Mutating a nanobody against ParE

The target is the plasmid stabilization system protein ParE from Verrucomicrobiaceae: MKIPVVILAGAESDIQHIYNRLSDQRDGAGDDFMEQLGGVIRQLEIFPQSAPQRMLGFRRALVPGYVYGLYYQIEPRGIMVHLIADLRQDPDMLLQKLRERLE

The starting nanobody is: EVQLVESGGGLVQPGGSLRLSCTASGMLSGGYKIGWYRQAPGNQRELAATIFSFGFATYADSVKGRFTISRDKNTVYLQMNSLKPEDTAVYYCHLKLFDSAADDDDYWGQGTQVTVSS

The two are predicted to dock like this:
């Protein structure tokens, strides 16, 4: 039985920015990212607890190359994806972004 | 093995609307994207809109805000509003399978003509 993955508005915006940036850097790079992201989402639909818990109650799944992290929470209505972010940025900035996505 | 059946093209006046549909034969599973490329006479085939298996859609800048791609099971729809003469082209349904081990991971429809003219 699959658990639905819901990409929240903030995470949807993150995906659009990443896709555009990668596609501008190299033909096909955006598609490559989407393929890997799709794989992570499919894995979460089957194994929601496969990624370890992190701060603020989020779990973090890694997207290929360990550059991007997908931050989510498991709720009765589904797997709620709040943030997709470049993990090379300042950890304090990532924490602040997570706080903002929780509201 | 996979066949794409397109429909919905035609002739329409500027400002009008059309809805394209594309149905993929068989069951789609795993990672894929499906959508439309278009080709006007004398031009290269270009992406118009595509939707990924997990539901995320992307659009060419020239159609953002006017075209909406959506998917219901194996059928994908392109709602084209506020059509312009520049949208005149043959629209080809395109399916790309990401996790297929087969050499054939790229499928095209036969194309459907969209003509926007006064």

The site is mostly helical. Target residues I15, Y19, M34, L37 and I41 offer nonpolar surface, with G38 beside them and the charged D31, E35 and R42 nearby. The nanobody meets it through F52, F54, F56 and T58 in CDR2, K33 in CDR1, and F98 and D99 in CDR3, numbered sequentially along the chain.

All structures here, and all verdicts on whether binding rises, falls or holds, are computed rather than measured. Each step mutates the best design so far, called the incumbent, and is compared with it.

In the starting nanobody, F52 lies against target Y19 and M34, and F98 against target E35. Is binding impaired by F52K/F98P? Yes, it is predicted to be severely impaired. No reliable complex emerges, so there are no new contacts to read. Lysine puts a charge on a nonpolar patch and proline constrains the CDR3 backbone, and either could be responsible.

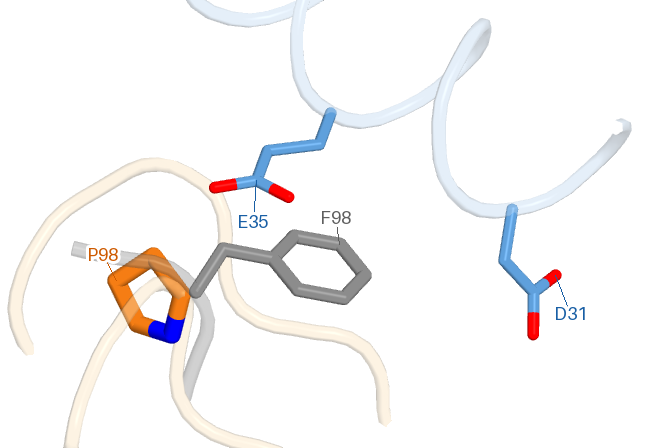
F98P near target D31 and E35, with the variant laid onto the incumbent's pose; in close-ups the old side chain is gray, the new one orange and target residues blue. The close-ups each come from a single predicted structure, whose polar contacts are dashed; the text follows the consensus of the predictions, so the two can differ.

Binder F54 nestles among target M34, L37, G38 and I41. Hypothetically, would F54T make the nanobody worse or better at binding? Much worse, by prediction, and the model cannot place the variant with confidence. Glycine has no side chain, so G38 probably leaves a hollow that a phenyl ring fills and a short threonine cannot.

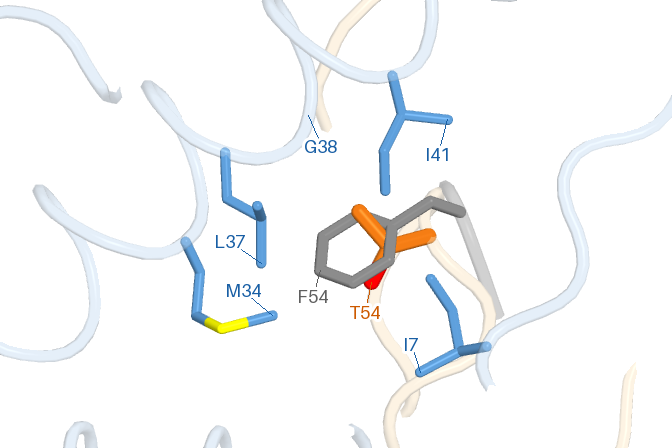
F54T with target I7, M34, L37, G38 and I41.

Binder F56 rests on target E12, I15, Q16 and M34, while F98 meets E35. Does F56Y/F98L favour or disfavour binding? It strongly disfavours predicted binding. Again no trustworthy pose is found. The added hydroxyl at 56 or the lost ring at 98 may be to blame, and this step cannot separate them.

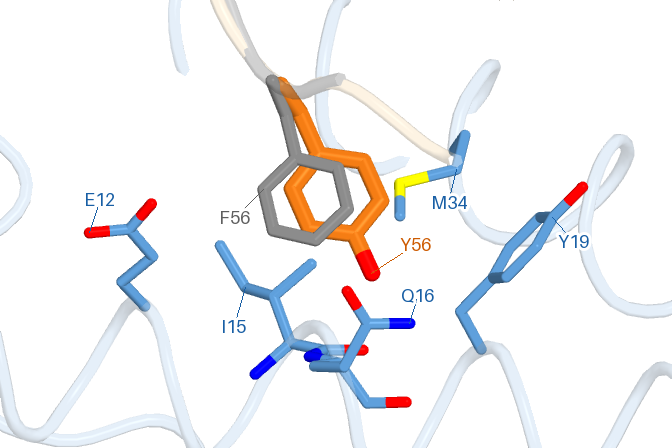
F56Y laid onto the incumbent's pose, among target E12, I15, Q16, Y19 and M34.

Binder D99 forms a salt bridge with target R42. Is the D99R variant a weaker or stronger partner? Stronger, the prediction says, and it becomes the incumbent. The salt bridge is gone and R99 only grazes target E35, so direct contacts do not explain the gain. A positive charge may simply suit the acidic stretch of target D31, D32 and E35 better than a negative one.

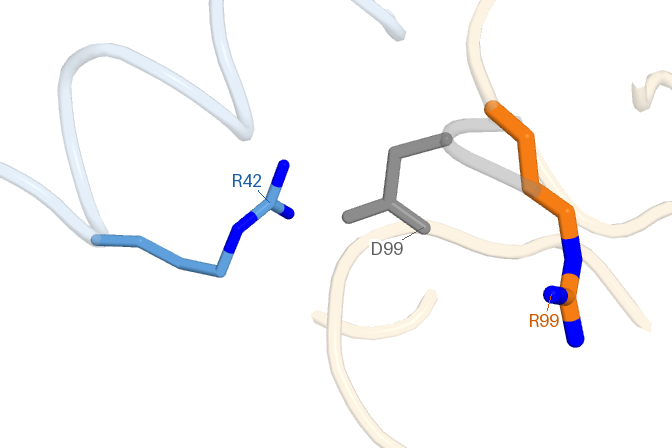
D99R shown with target R42.

Binder F98 sits against the target helix at E35. Would you class F98W as affinity-enhancing, affinity-reducing or neutral? Sharply affinity-reducing, as computed, with no dependable pose. This mutation comes alone and keeps an aromatic ring, which suggests that the position is particular about shape and may lack room for the larger indole.

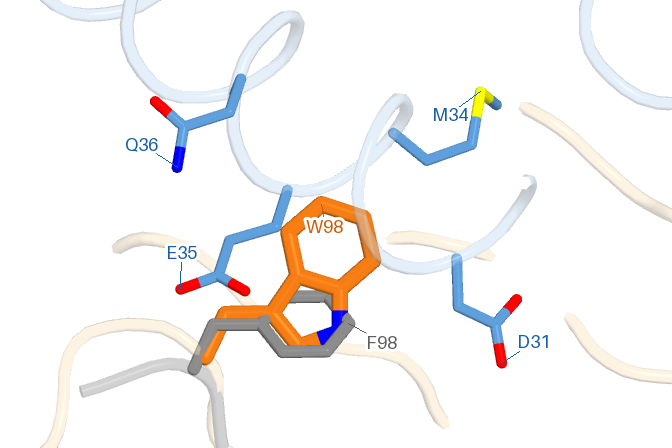
F98W laid onto the incumbent's pose, beside target D31, M34, E35 and Q36.

Binder G30 lightly touches target R42, and T58 now only brushes Q16 and Y19. Does G30P/T58I impair binding? Not at all; predicted binding is enhanced, and both mutations join D99R in the incumbent. P30 still only skims R42, but I58 packs against Q16, Y19 and M34, and binder F56 takes over a contact with target I7 from F54. Isoleucine plausibly extends the nonpolar interface, while proline may steady CDR1. Neither can claim the gain alone.

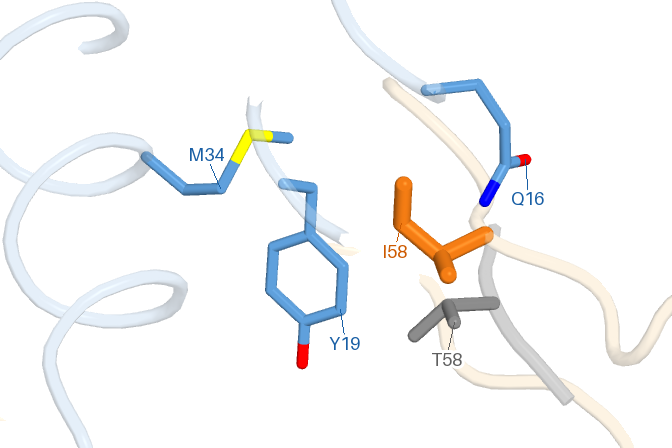
T58I with target Q16, Y19 and M34.

Binder F52 still covers target Y19 and M34. Would F52I make for a worse or a better binder? A far worse one, in the model, which finds no convincing way to dock it. Isoleucine is also hydrophobic, so that property alone seems insufficient. The flat face and reach of phenylalanine are probably needed to span the two target side chains.

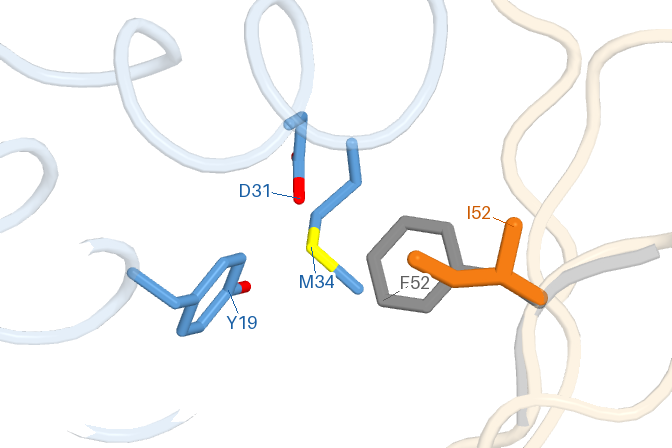
F52I laid onto the incumbent's pose, near target Y19, D31 and M34.

Binder F54 occupies its patch of target M34, L37, G38 and I41, and F98 leans on D31 and E35. Is binding favoured or disfavoured by F54E/F98R? The prediction is that it is disfavoured. E54 keeps G38 and forms a salt bridge with target R42, while R98 holds no steady contact. Binder F56 leaves E12 and picks up L37, G38 and I41. One new ion pair apparently cannot repay the loss of two packed rings.

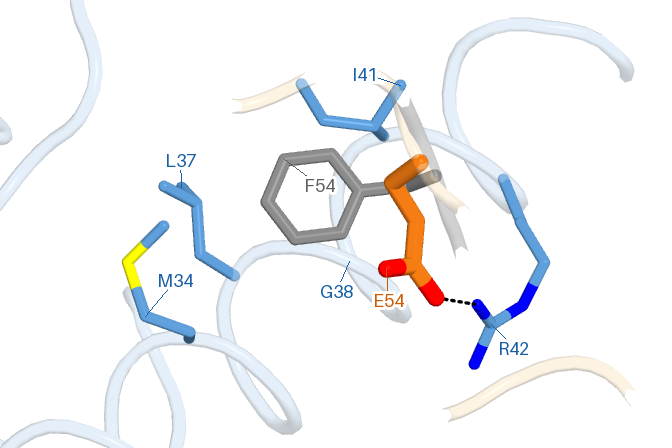
F54E with target M34, L37, G38, I41 and R42.

Binder P30 makes only glancing contact with target R42, as A57 does with Q16. Is P30V/A57L a weaker or stronger partner? Apparently neither, as modelled, so the incumbent stays. V30 has no lasting contact, L57 still just brushes Q16, and binder K96 gains packing against target D31. Both positions seem to lie at the rim, where extra nonpolar bulk finds little to bury.

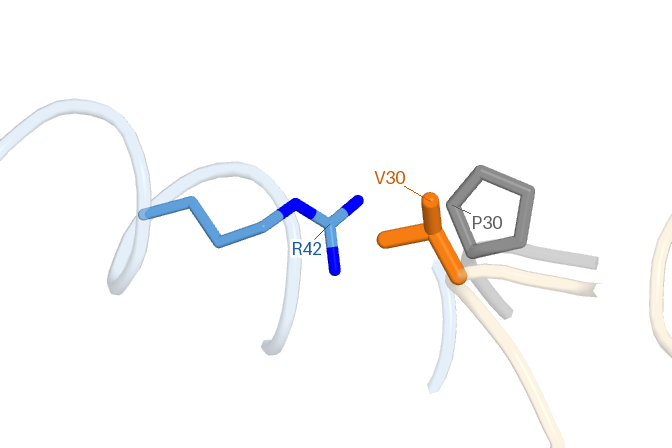
P30V beside target R42.

Binder K96 has a salt bridge to target D31, and F52 spans Y19 and M34. Does F52L/K96N enhance affinity, reduce it or leave it alone? It greatly reduces predicted affinity, and no credible complex forms. Removing the ring at 52 fits the result for isoleucine, but asparagine also gives up the charge that pairs with D31, so both may contribute.

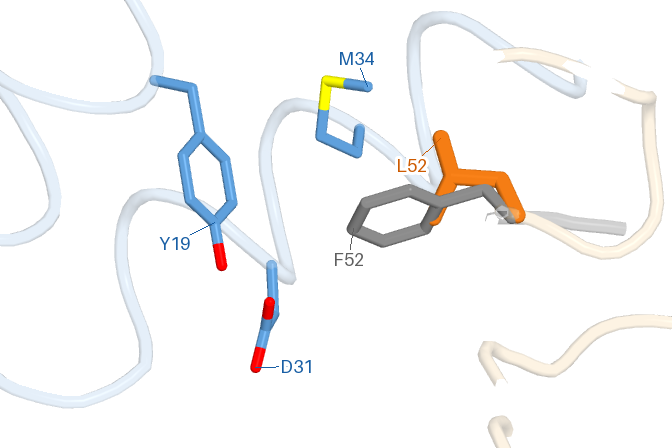
F52L laid onto the incumbent's pose, near target Y19, D31 and M34.

Binder I58 contacts target Q16, Y19 and M34, and F54 contacts M34, L37, G38 and I41. Is binding impaired by F54T/I58L? Yes, heavily, according to the prediction. L58 keeps the same three partners, but T54 has no steady ones and the pose shifts. Binder F52 loses Y19, while Y59 gains a backbone hydrogen bond to Q16. Since F54T was already damaging alone, it is the likelier cause.

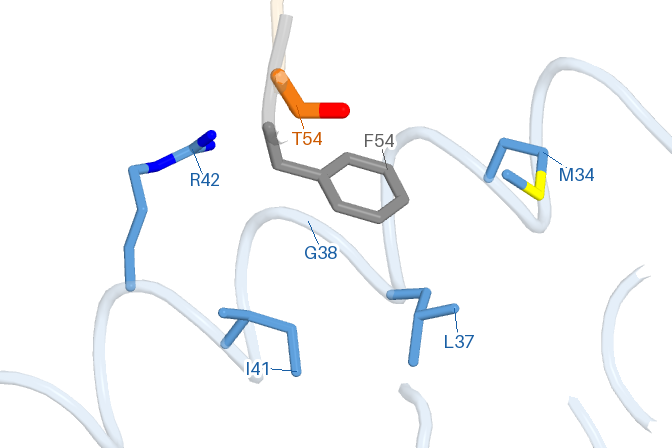
F54T with target M34, L37, G38, I41 and R42.

Binder Y59 barely reaches target Q16, while F54 has its four partners from M34 to I41. Hypothetically, is the nanobody worse or better with F54Y/Y59E? Worse, as computed. Y54 hydrogen bonds to the backbone of M34 and packs on M34, G38 and I41, but loses L37. E59 makes no stable contact, and binder F56 loses I7. The hydroxyl may unseat the ring from its nonpolar patch, though the new charge at 59 could also matter.

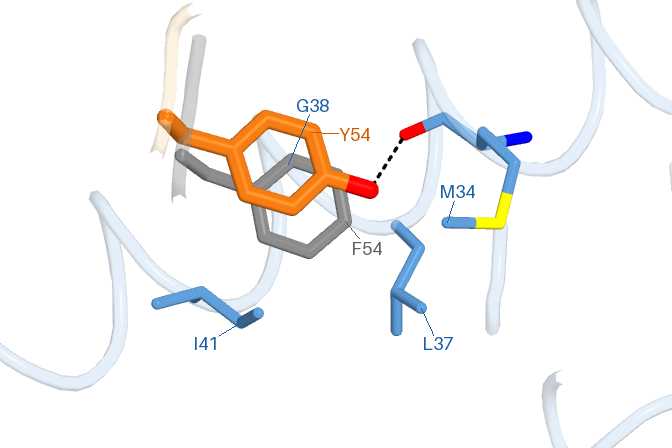
F54Y with target M34, L37, G38 and I41.

Binder I58 lies across target Q16, Y19 and M34. Does I58Q favour binding or disfavour it? It disfavours binding in the model. The nanobody adopts a different pose, in which Q58 touches target I7 and hydrogen bonds to its backbone. A polar amide probably suits the Y19 and M34 surface less well, and a hydrogen bond elsewhere does not compensate.

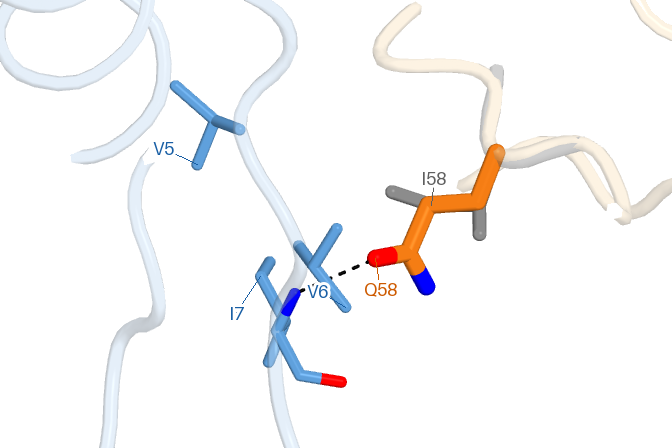
I58Q with target V5, V6 and I7, the incumbent laid onto the variant's pose.

Binder F56 now touches target I7, E12, I15 and M34. Does F56L give a weaker or a stronger partner? A weaker one, the calculation suggests. The nanobody docks differently, with L56 against target V5, I7 and I41. Leucine may fit the original spot poorly, although contacts from a changed pose say little about why.

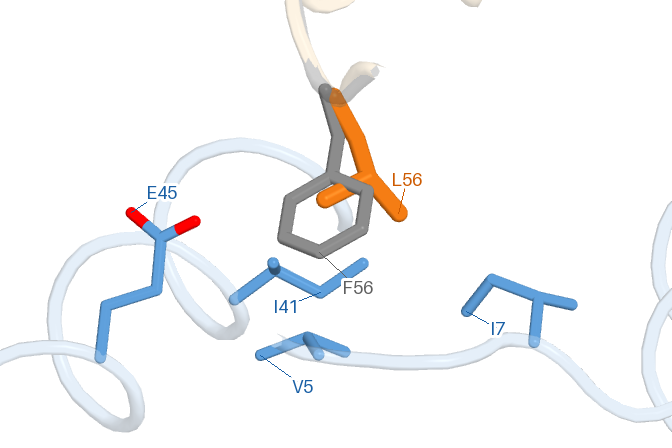
F56L with target V5, I7, I41 and E45, the incumbent laid onto the variant's pose.

Binder G31 grazes target E35, and F56 sits by I7, E12, I15 and M34. How would you classify G31T/F56Y: affinity-enhancing, affinity-reducing or neutral? Affinity-reducing, by prediction. In another altered pose, T31 meets target M34, while Y56 packs on Q16 and Y19 and hydrogen bonds to N20. The hydroxyl may draw the ring toward polar partners, but replacing a flexible glycine could also reshape CDR1.

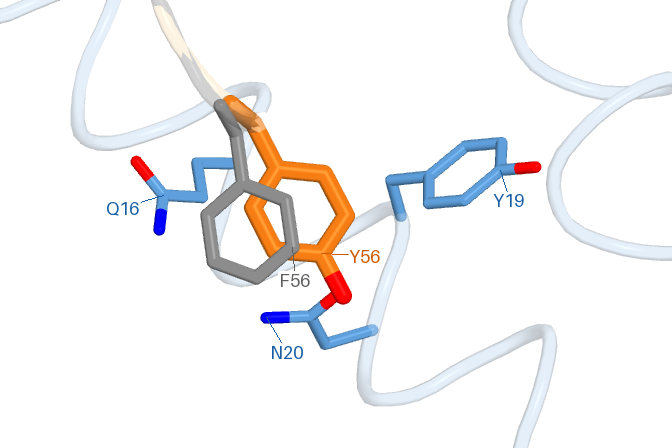
F56Y with target Q16, Y19 and N20, the incumbent laid onto the variant's pose.

Binder K96 pairs with target D31, and F56 has the same four neighbours. Is binding impaired by F56Y/K96T? Yes, the model finds it impaired. The pose changes, with Y56 lying on target V6 and I7 and hydrogen bonding to the I7 backbone. T96 has no steady contact. Every variant with Y56 has fared worse, but always with a second mutation, here one that removes a salt bridge.

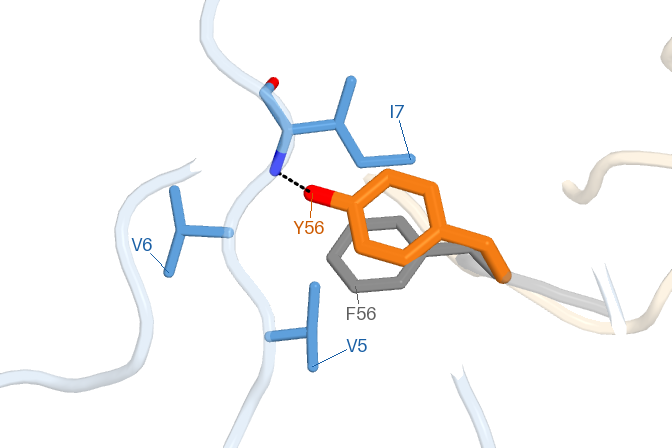
F56Y with target V5, V6 and I7, the incumbent laid onto the variant's pose.

Would F56T, replacing the binder ring that contacts target I7, E12, I15 and M34, make binding worse or better? Neither, as far as the prediction can tell, and the incumbent keeps F56. T56 retains I15 and M34, and binder Y59 gains a backbone hydrogen bond to target Q16. A ring is therefore not essential here. Staying in place against I15 and M34, which the leucine and tyrosine variants do not, may matter more than size.

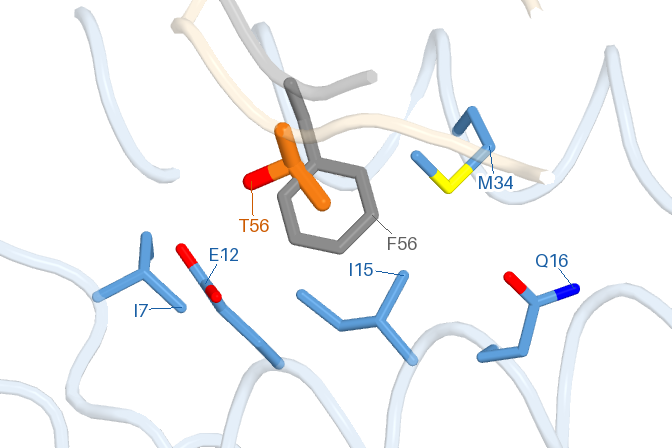
F56T with target I7, E12, I15, Q16 and M34.

Binder S53 only just touches target R42, and A57 only just touches Q16. Does S53F/A57T favour or disfavour binding? It strongly favours predicted binding, and the variant becomes the incumbent. F53 packs against target E35, G38 and R42, while T57 remains at the fringe of Q16. Binder K96 gains packing on D31, and I58 loses it on Q16. The ring probably covers open helix surface by G38 and the carbon stems of its charged neighbours. That makes S53F the likelier contributor, though it is not tested alone.

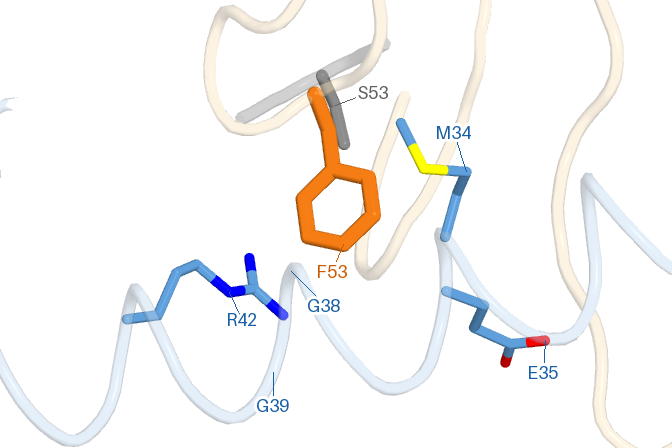
S53F with target M34, E35, G38, G39 and R42.

Binder P30 now makes a backbone hydrogen bond with target R42, and F53 lies over E35, G38 and R42. Is P30K/F53E a weaker or stronger partner? Much weaker, it appears from the model. K30 rests against R42, E53 forms a salt bridge with it, and binder K96 loses its packing on D31. As at position 54, an ion pair seems a poor trade for a ring, although placing lysine beside arginine may add to the cost.

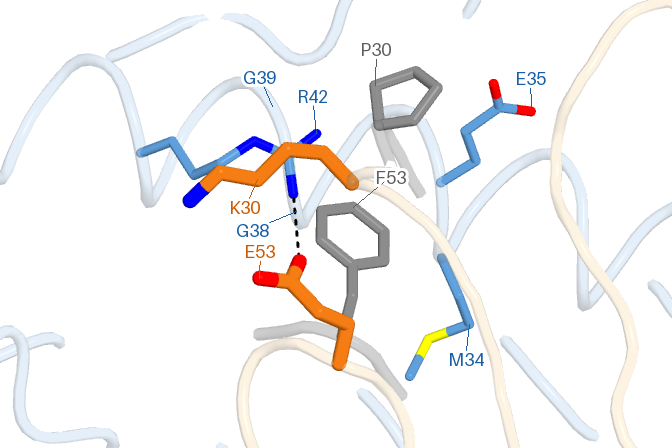
F53E and P30K with target M34, E35, G38, G39 and R42.

The best design overall carries G30P/S53F/A57T/T58I/D99R. It has a confidently modelled interface and is predicted to bind far better than the start. Its sequence is: EVQLVESGGGLVQPGGSLRLSCTASGMLSPGYKIGWYRQAPGNQRELAATIFFFGFTIYADSVKGRFTISRDKNTVYLQMNSLKPEDTAVYYCHLKLFRSAADDDDYWGQGTQVTVSS

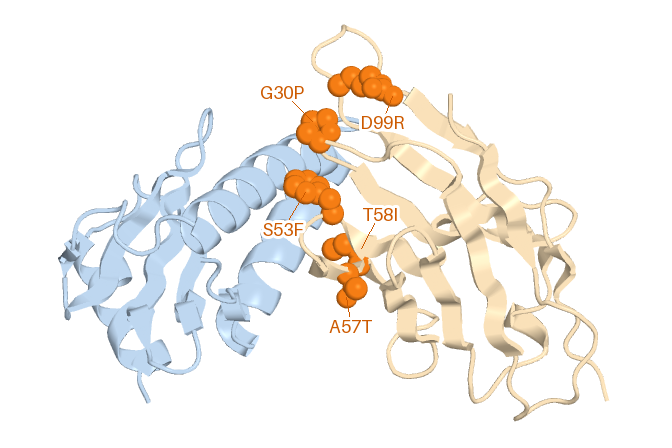
The whole final complex, with the target pale blue, the binder pale orange and side chains that differ from the start as orange spheres.

Against this target, the predictions favour a cluster of phenylalanines in CDR2: binder F52 on target Y19 and M34, F53 over E35, G38 and R42, and F54 on M34, L37, G38 and I41. Binder position 58 does best with a nonpolar side chain such as isoleucine against Y19. Position 56 accepts phenylalanine or threonine against I15 and M34, while 30 and 57 show some tolerance.

On the target's acidic side, they favour keeping binder F98 against D31 and E35, keeping the K33 and K96 salt bridges to D31, and having arginine rather than aspartate at 99. Binder D104 remains close to the like charge of target D32, which no step addresses.

The predictions argue against removing the rings at binder positions 52 and 54, enlarging the one at 98, or putting leucine or, less certainly, tyrosine at 56. They also discourage trading nonpolar packing for a lone hydrogen bond or a salt bridge to target R42.